Designing a nanobody against the endoribonuclease YoeB

Target, bacterial YoeB: MRNIVFEPKAFQDFNNWARDDKKVYGKIVGLIDDILRNPFDGIGKPEPLKYELKGCWSRRITDEHRLVYRINEDAVIVISCKFHYER

Starting nanobody: QLQLVESGGGLVQPGGSLRLSCEASGFAVSDLIMYWYRQAPGKQRELVAFILENGDSGYADSVKGRFTISRDNAKNTVYLQMNSLRPEDTAIYYCVTNRIRGFIMRFYWGKGTPVTVSS

Computed backbone of the complex, before any changes:
Amino acid sequence: MRNIVFEPKAFQDFNNWARDDKKVYGKIVGLIDDILRNPFDGIGKPEPLKYELKGCWSRRITDEHRLVYRINEDAVIVISCKFHYER
Amino acid sequence: QLQLVESGGGLVQPGGSLRLSCEASGFAVSDLIMYWYRQAPGKQRELVAFILENGDSGYADSVKGRFTISRDNAKNTVYLQMNSLRPEDTAIYYCVTNRIRGFIMRFYWGKGTPVTVSS
Repeated sequence: MRNIVFEPKAFQDFNNWARDDKKVYGKIVGLIDDILRNPFDGIGKPEPLKYELKGCWSRRITDEHRLVYRINEDAVIVISCKFHYER
Repeated sequence: QLQLVESGGGLVQPGGSLRLSCEASGFAVSDLIMYWYRQAPGKQRELVAFILENGDSGYADSVKGRFTISRDNAKNTVYLQMNSLRPEDTAIYYCVTNRIRGFIMRFYWGKGTPVTVSS
């Protein structure tokens, strides 16, 4: 079973969601669980990203927010769990 | 090490109630976020309810108003009170937590307790 590894900003936002919006928090936890089972298919409309984020994947949290992650042999690396308009 | 043991499942008629228990060992239930998940036959598992370290709770829309998550820190136990049960609540119910060290998170799952809601 892969570990879940957060980049520092993603970790901060994940903890902030637990405090600020329990519905968003619950969705993110559900998406992470699904990624552990189905890294590239499943809920949240998994989509491969391009350009600077090539090799990363996106799942929809809400209309405004995306879960951006990358998979390697040992881990799911959560890069972002807040609005992803940045490159 | 960290262990979660669920109990309280069984067969119940529609409209009935059950209280599930999850006894934790290897950590204090107030130190981590605790979750209830369920998996119905042929379906993906879904998050049902959770309780944060500070005691705040969240629920899936499908169970809101009928289910209540709570905890007893002295018994190191988390509960799921399930009222007004429906056949669609039939599932294996899992107690779940995560542990975070640094930036690494890992989920830990109990073995599950089956609940059947049927006439």

The site combines a YoeB strand, N3 to F6, with a helical face running from P8 to R37. The nanobody's CDR3 pairs with the strand through backbone hydrogen bonds, while all three CDRs and several framework residues meet the helices. Numbering is sequential along each chain, and residues below belong to the nanobody unless marked as the target's.

However plausible they look, all structures and binding effects here are computed, not measured. Each mutant is made from and compared with the reference, the best design so far.

1. Q: Is predicted binding preserved, improved, or reduced following M to T at position 105? A: Greatly reduced. In CDR3, M105 forms a backbone hydrogen bond with target I4 and nestles among target I4, F6, F14 and I32. The mutant cannot be placed reliably on YoeB. Threonine is probably too short and polar to fill this hydrophobic hollow.

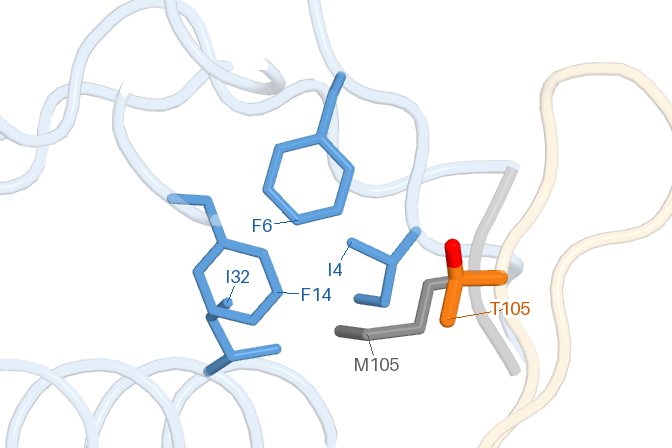
M to T at position 105, overlaid on the reference pose, with the old side chain gray, the new one orange, and target I4, F6, F14 and I32 blue. These views use one predicted model apiece and draw its polar contacts as dashes; the discussion ignores those that don't recur across predictions.

2. Q: Judge D to N at position 56 with R to L at position 106: does predicted binding drop? A: Yes, steeply. D56 in CDR2 lies against target K22, and R106 in CDR3 hydrogen-bonds to target N3. The mutant has no dependable binding arrangement. Losing either the negative charge beside lysine or the hydrogen bond could be responsible.

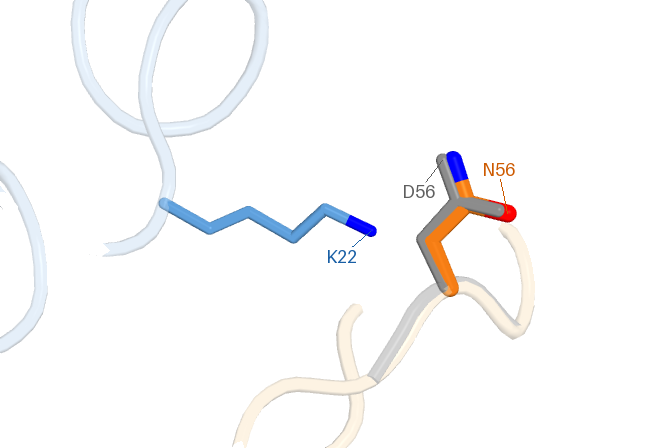
D to N at position 56, overlaid on the reference pose beside target K22.

3. Q: What happens to binding with F to P at position 50 and F to W at position 103? A: It is predicted to fall sharply. F50 in CDR2 covers target K22, Y25 and G26, while F103 in CDR3 meets target F6, P8 and F11. The mutant's placement is uncertain. Proline may distort the backbone, or tryptophan may be too bulky.

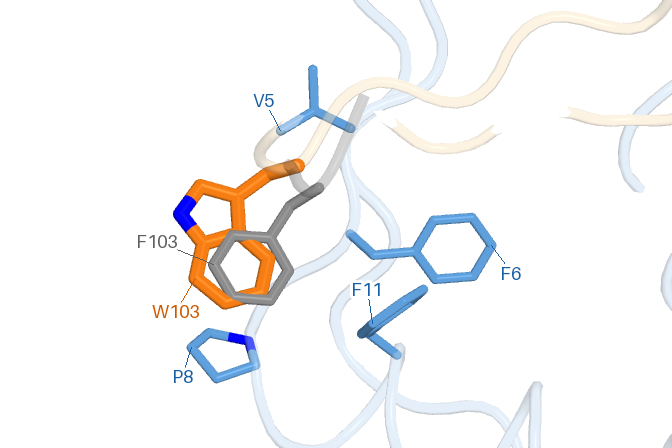
F to W at position 103, with target V5, F6, P8 and F11.

4. Q: True or false: G to L at position 102 changes predicted binding very little. A: False; it deteriorates. G102 in CDR3 only grazes target F11, and the mutant finds no convincing fit, so contacts explain little. Glycine may permit a loop shape that leucine resists.

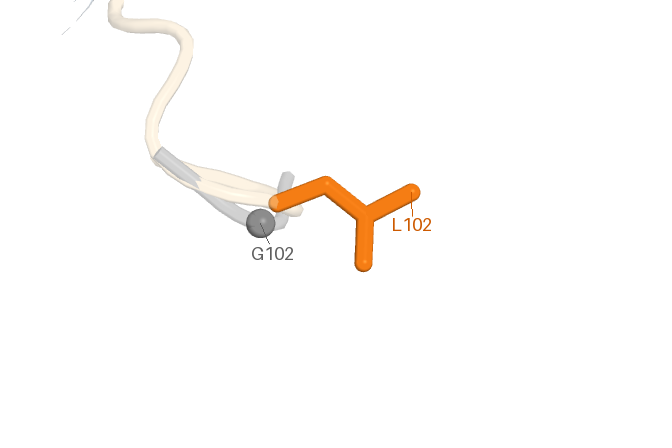
G to L at position 102, with no target residue near enough to draw.

5. Q: What verdict would you give G to Y at position 102 with M to L at position 105? A: Very unfavourable; predicted binding plunges. G102 hardly reaches target F11, whereas M105 sits among target I4, F6, F14 and I32. No trustworthy complex emerges. Tyrosine may strain the loop, and branched leucine may fit less well than flexible methionine, but their effects cannot be separated.

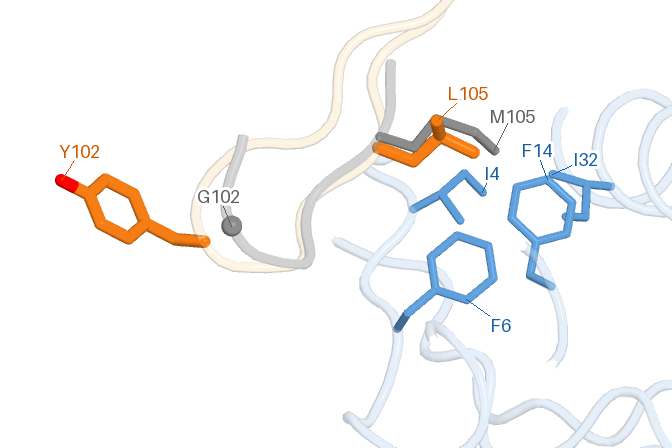
M to L at position 105 and G to Y at position 102, with target I4, F6, F14 and I32.

6. Q: Is F to V at position 103 harmful or helpful? A: Harmful, by prediction. Valine keeps the backbone hydrogen bond to target F6 but loses the ring's packing against target F6, P8 and F11. Strand pairing apparently supplies only part of this position's value.

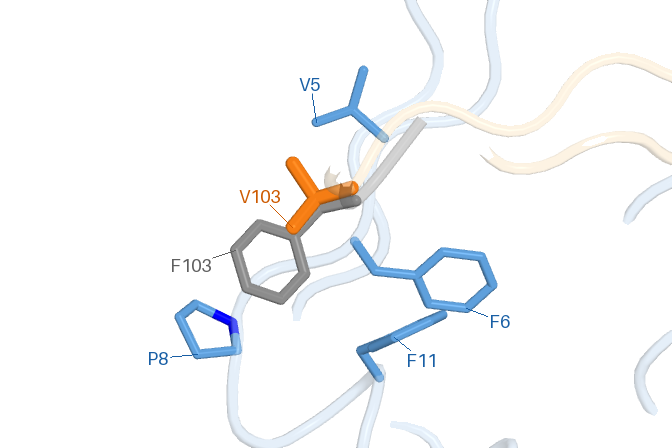
F to V at position 103, with target V5, F6, P8 and F11.

7. Q: Is predicted binding preserved, improved, or reduced following S to T at position 57? A: Improved. Either residue at this CDR2 position only brushes target K22, but neighbouring D56 now forms a salt bridge with that lysine. Branched threonine may steady the backbone and help align the charges. This mutant becomes the reference.

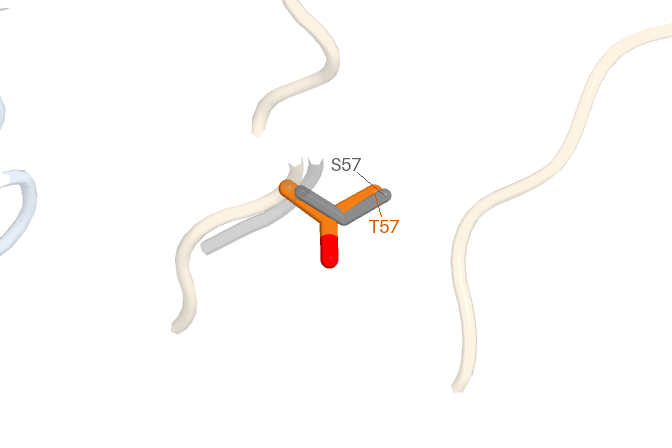
S to T at position 57, with no target residue near enough to draw.

8. Q: Judge L to Y at position 52: does predicted binding drop? A: Yes, a long way. L52 in CDR2 rests against target A18 and K22, and the mutant cannot be positioned with confidence. A long, rigid ring may be hard to accommodate against these helices.

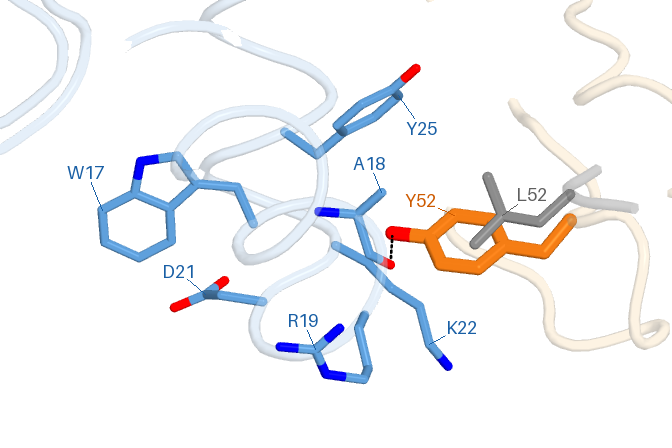
L to Y at position 52, with target W17, A18, R19, D21, K22 and Y25.

9. Q: What happens to binding with F to V at position 103, now alongside T57? A: It is predicted to go down. Valine retains the backbone bond to target F6 and this time touches target F6 and F11, but misses target P8. The smaller side chain seems unable to span the patch.

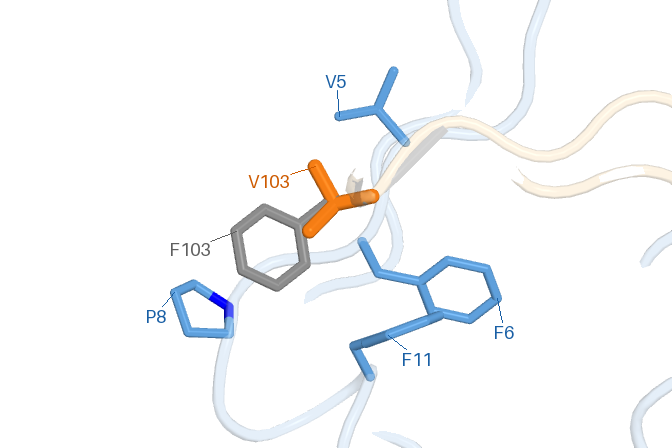
F to V at position 103, beside target V5, F6, P8 and F11.

10. Q: True or false: Y to H at position 35 changes predicted binding very little. A: False; it weakens. This CDR1 residue still hydrogen-bonds to target Y25 but no longer reaches target V29, and framework Y37 loses contact with target D33. Elsewhere, N98 gains a hydrogen bond to target Y25, I100 meets target F14, and F107 meets target I32. These gains apparently fail to offset the lost packing.

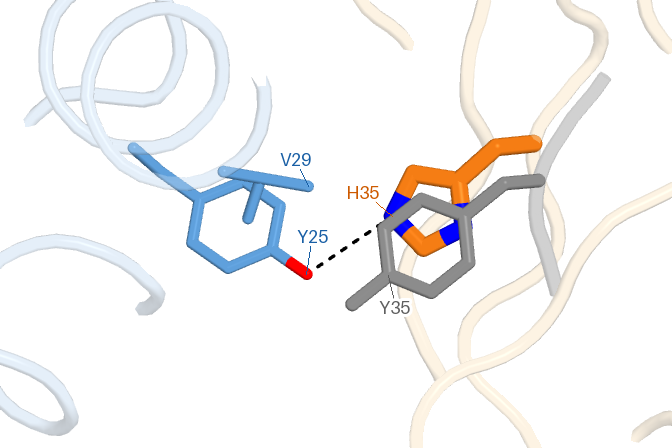
Y to H at position 35, with target Y25 and V29.

11. Q: What verdict would you give D to S at position 56 with F to I at position 107? A: Strongly unfavourable; predicted binding goes down. D56 makes the salt bridge to target K22, and F107 in CDR3 lies across target I4, V29 and L36. The mutant's contacts are uncertain. Removing the charge, the ring, or both could explain the loss.

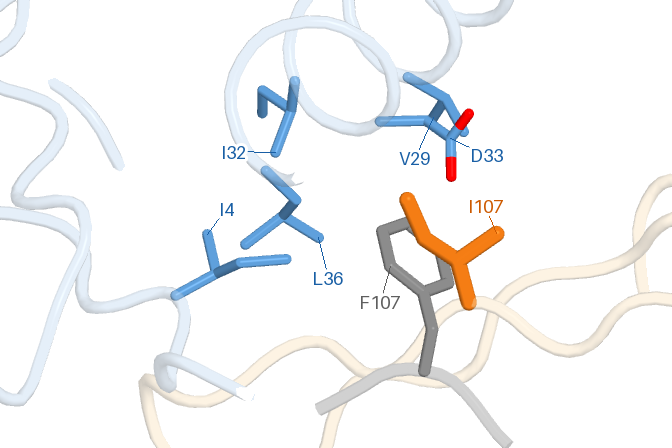
F to I at position 107, with target I4, V29, I32, D33 and L36.

12. Q: Is N to H at position 98 harmful or helpful? A: Helpful, as modelled. Both residues at this CDR3 position only skim target Y25, and M105 loses its contact with target I32, so the contacts do not explain the gain. H98 joins T57 in the reference.

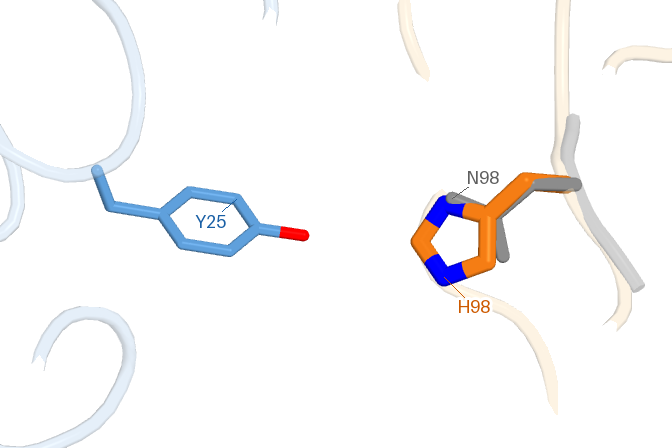
N to H at position 98, with target Y25.

13. Q: Is predicted binding preserved, improved, or reduced following F to H at position 50? A: Severely reduced. F50 spans target K22, Y25 and G26, where glycine leaves room for a flat ring close to the helix. The mutant has no reliable fit. Histidine is also flat, but is probably too small or polar.

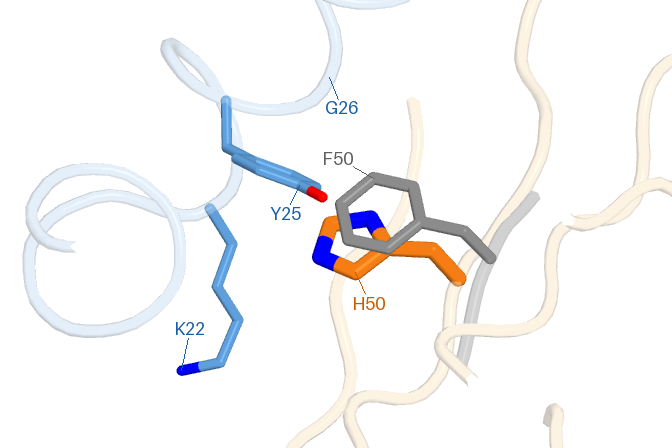
F to H at position 50, with target K22, Y25 and G26.

14. Q: Judge L to Y at position 52 with F to I at position 107: does predicted binding drop? A: Yes, heavily. Y52 stays against target K22 and trades packing at target A18 for a hydrogen bond to its backbone. I107 keeps target I4 and V29 but exchanges target L36 for target I32 and D33. New contacts join I33 to target Y25, Q44 to target I43, and F50 to target K23. However, Y35 loses target Y25 and V29, and F50 also leaves target Y25, suggesting a costly shift across the helix.

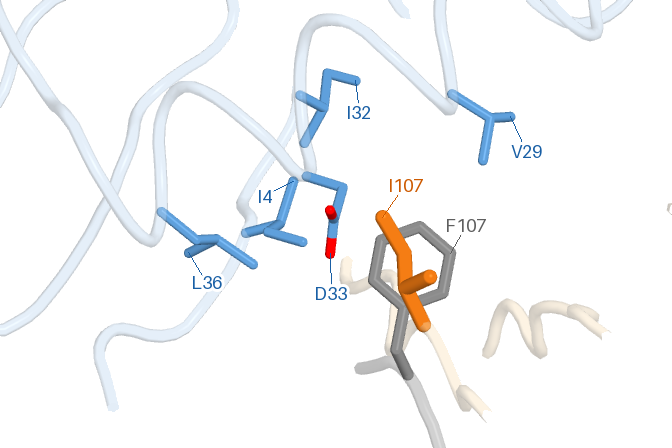
F to I at position 107, beside target I4, V29, I32, D33 and L36.

15. Q: What happens to binding with F to S at position 50? A: It is expected to fall drastically. No credible complex is obtained. Small, polar serine presumably cannot replace the ring's broad contact with target K22, Y25 and G26.

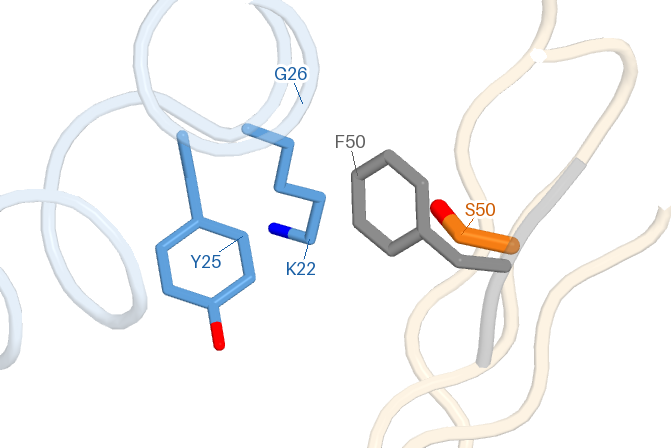
F to S at position 50, with target K22, Y25 and G26.

16. Q: True or false: F to E at both positions 50 and 103 changes predicted binding very little. A: False; it deteriorates badly. The reference rings cover the helix around target G26 and the patch of target F6, P8 and F11. The mutant's placement is unresolved. Burying carboxylates on these largely nonpolar surfaces is probably costly, even with target K22 nearby.

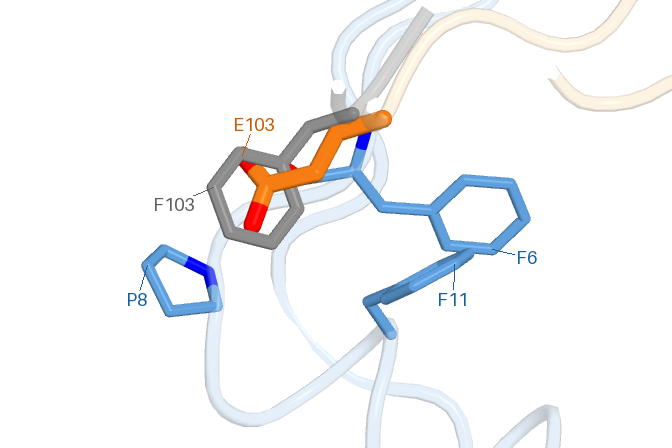
F to E at position 103, with target F6, P8 and F11.

17. Q: What verdict would you give I to V at position 33 with F to Y at position 103? A: Favourable; predicted binding goes up. In CDR1, V33 has only glancing contact with target Y25, like I33 in the reference. Y103 preserves the backbone bond to target F6 and the packing against target F6, P8 and F11. The unchanged contacts leave the gain unexplained, and neither substitution can be credited alone. Both enter the reference.

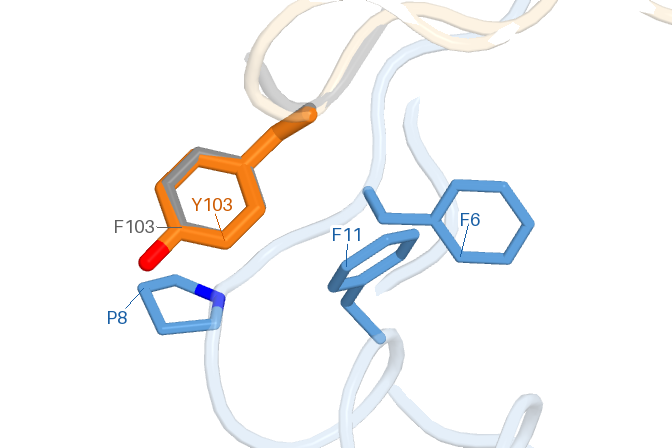
F to Y at position 103, with target F6, P8 and F11.

18. Q: Is F to Y at position 50 with L to E at position 52 harmful or helpful? A: Very harmful, by prediction. F50 and L52 share target K22 and Y25, and reach target G26 and A18 respectively. The mutant lacks a well-defined position. The added hydroxyl may crowd the helix, or glutamate may resist burial.

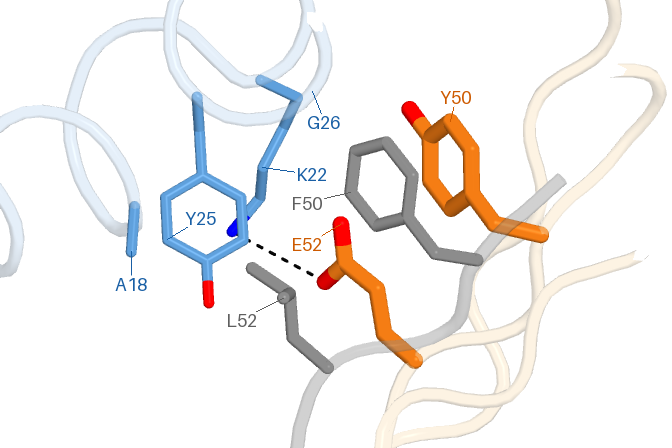
L to E at position 52 and F to Y at position 50, with target A18, K22, Y25 and G26.

19. Q: Is predicted binding preserved, improved, or reduced following L to Y at position 52 with I to V at position 104? A: Much reduced. Y52 retains leucine's contacts with target A18, K22 and Y25, and V104 in CDR3 still meets target N3. F107 gains target I32 and D33, but F50 loses target Y25. Tyrosine is the likelier cause, since it is also damaging alone, perhaps by displacing F50.

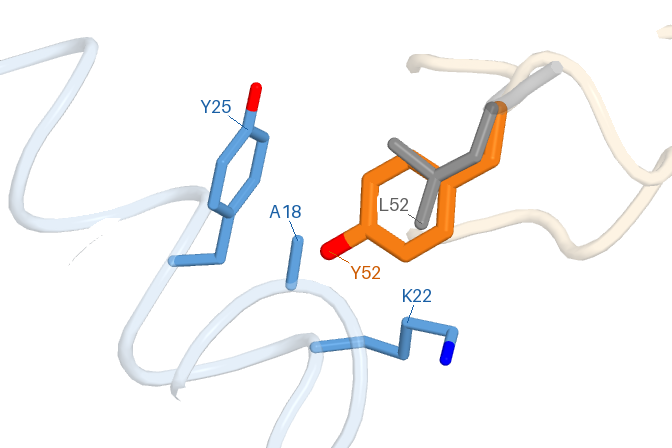
L to Y at position 52, with target A18, K22 and Y25.

The best design is mutant 17, carrying V33, T57, H98 and Y103: QLQLVESGGGLVQPGGSLRLSCEASGFAVSDLVMYWYRQAPGKQRELVAFILENGDTGYADSVKGRFTISRDNAKNTVYLQMNSLRPEDTAIYYCVTHRIRGYIMRFYWGKGTPVTVSS

Its predicted binding is far better than the starting nanobody's, and its interface is modelled with confidence.

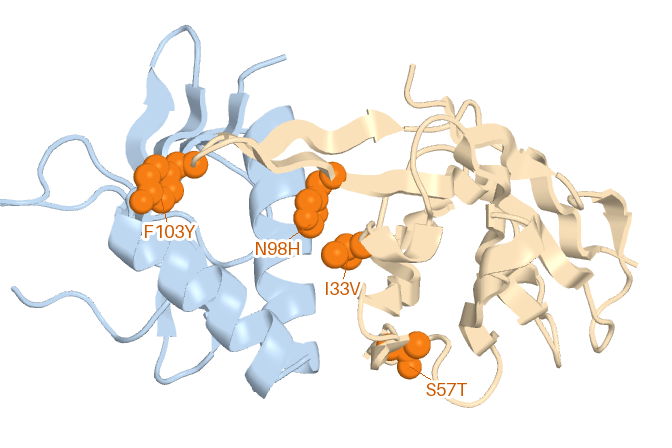
The final complex, with YoeB pale blue, the nanobody pale orange, and side chains that differ from the start as orange spheres.

Along the YoeB strand, the predictions favour backbone pairing through positions 103 and 105, supported by substantial side chains: F or Y at 103 over target F6, P8 and F11, and long, flexible M at 105 reaching target F14 and I32. F107 bridges strand and helix, although its contribution is never isolated.

On the helical face, they favour F at 50, L at 52 and Y at 35, gathered around target Y25. Charged residues flank this packing: D56 pairs with target K22, while framework R45 and D61, both untested, pair with target D33 and K23 respectively. T57 and H98 are favoured despite scarcely meeting YoeB, so modest changes at the edge of the interface are worth exploring.

The predictions argue against small or polar replacements for F50, tyrosine at 52, histidine at 35, valine at 103, threonine at 105, and bulk in place of G102. They also caution against accepting new contacts at the expense of the aromatic packing around target Y25 and V29.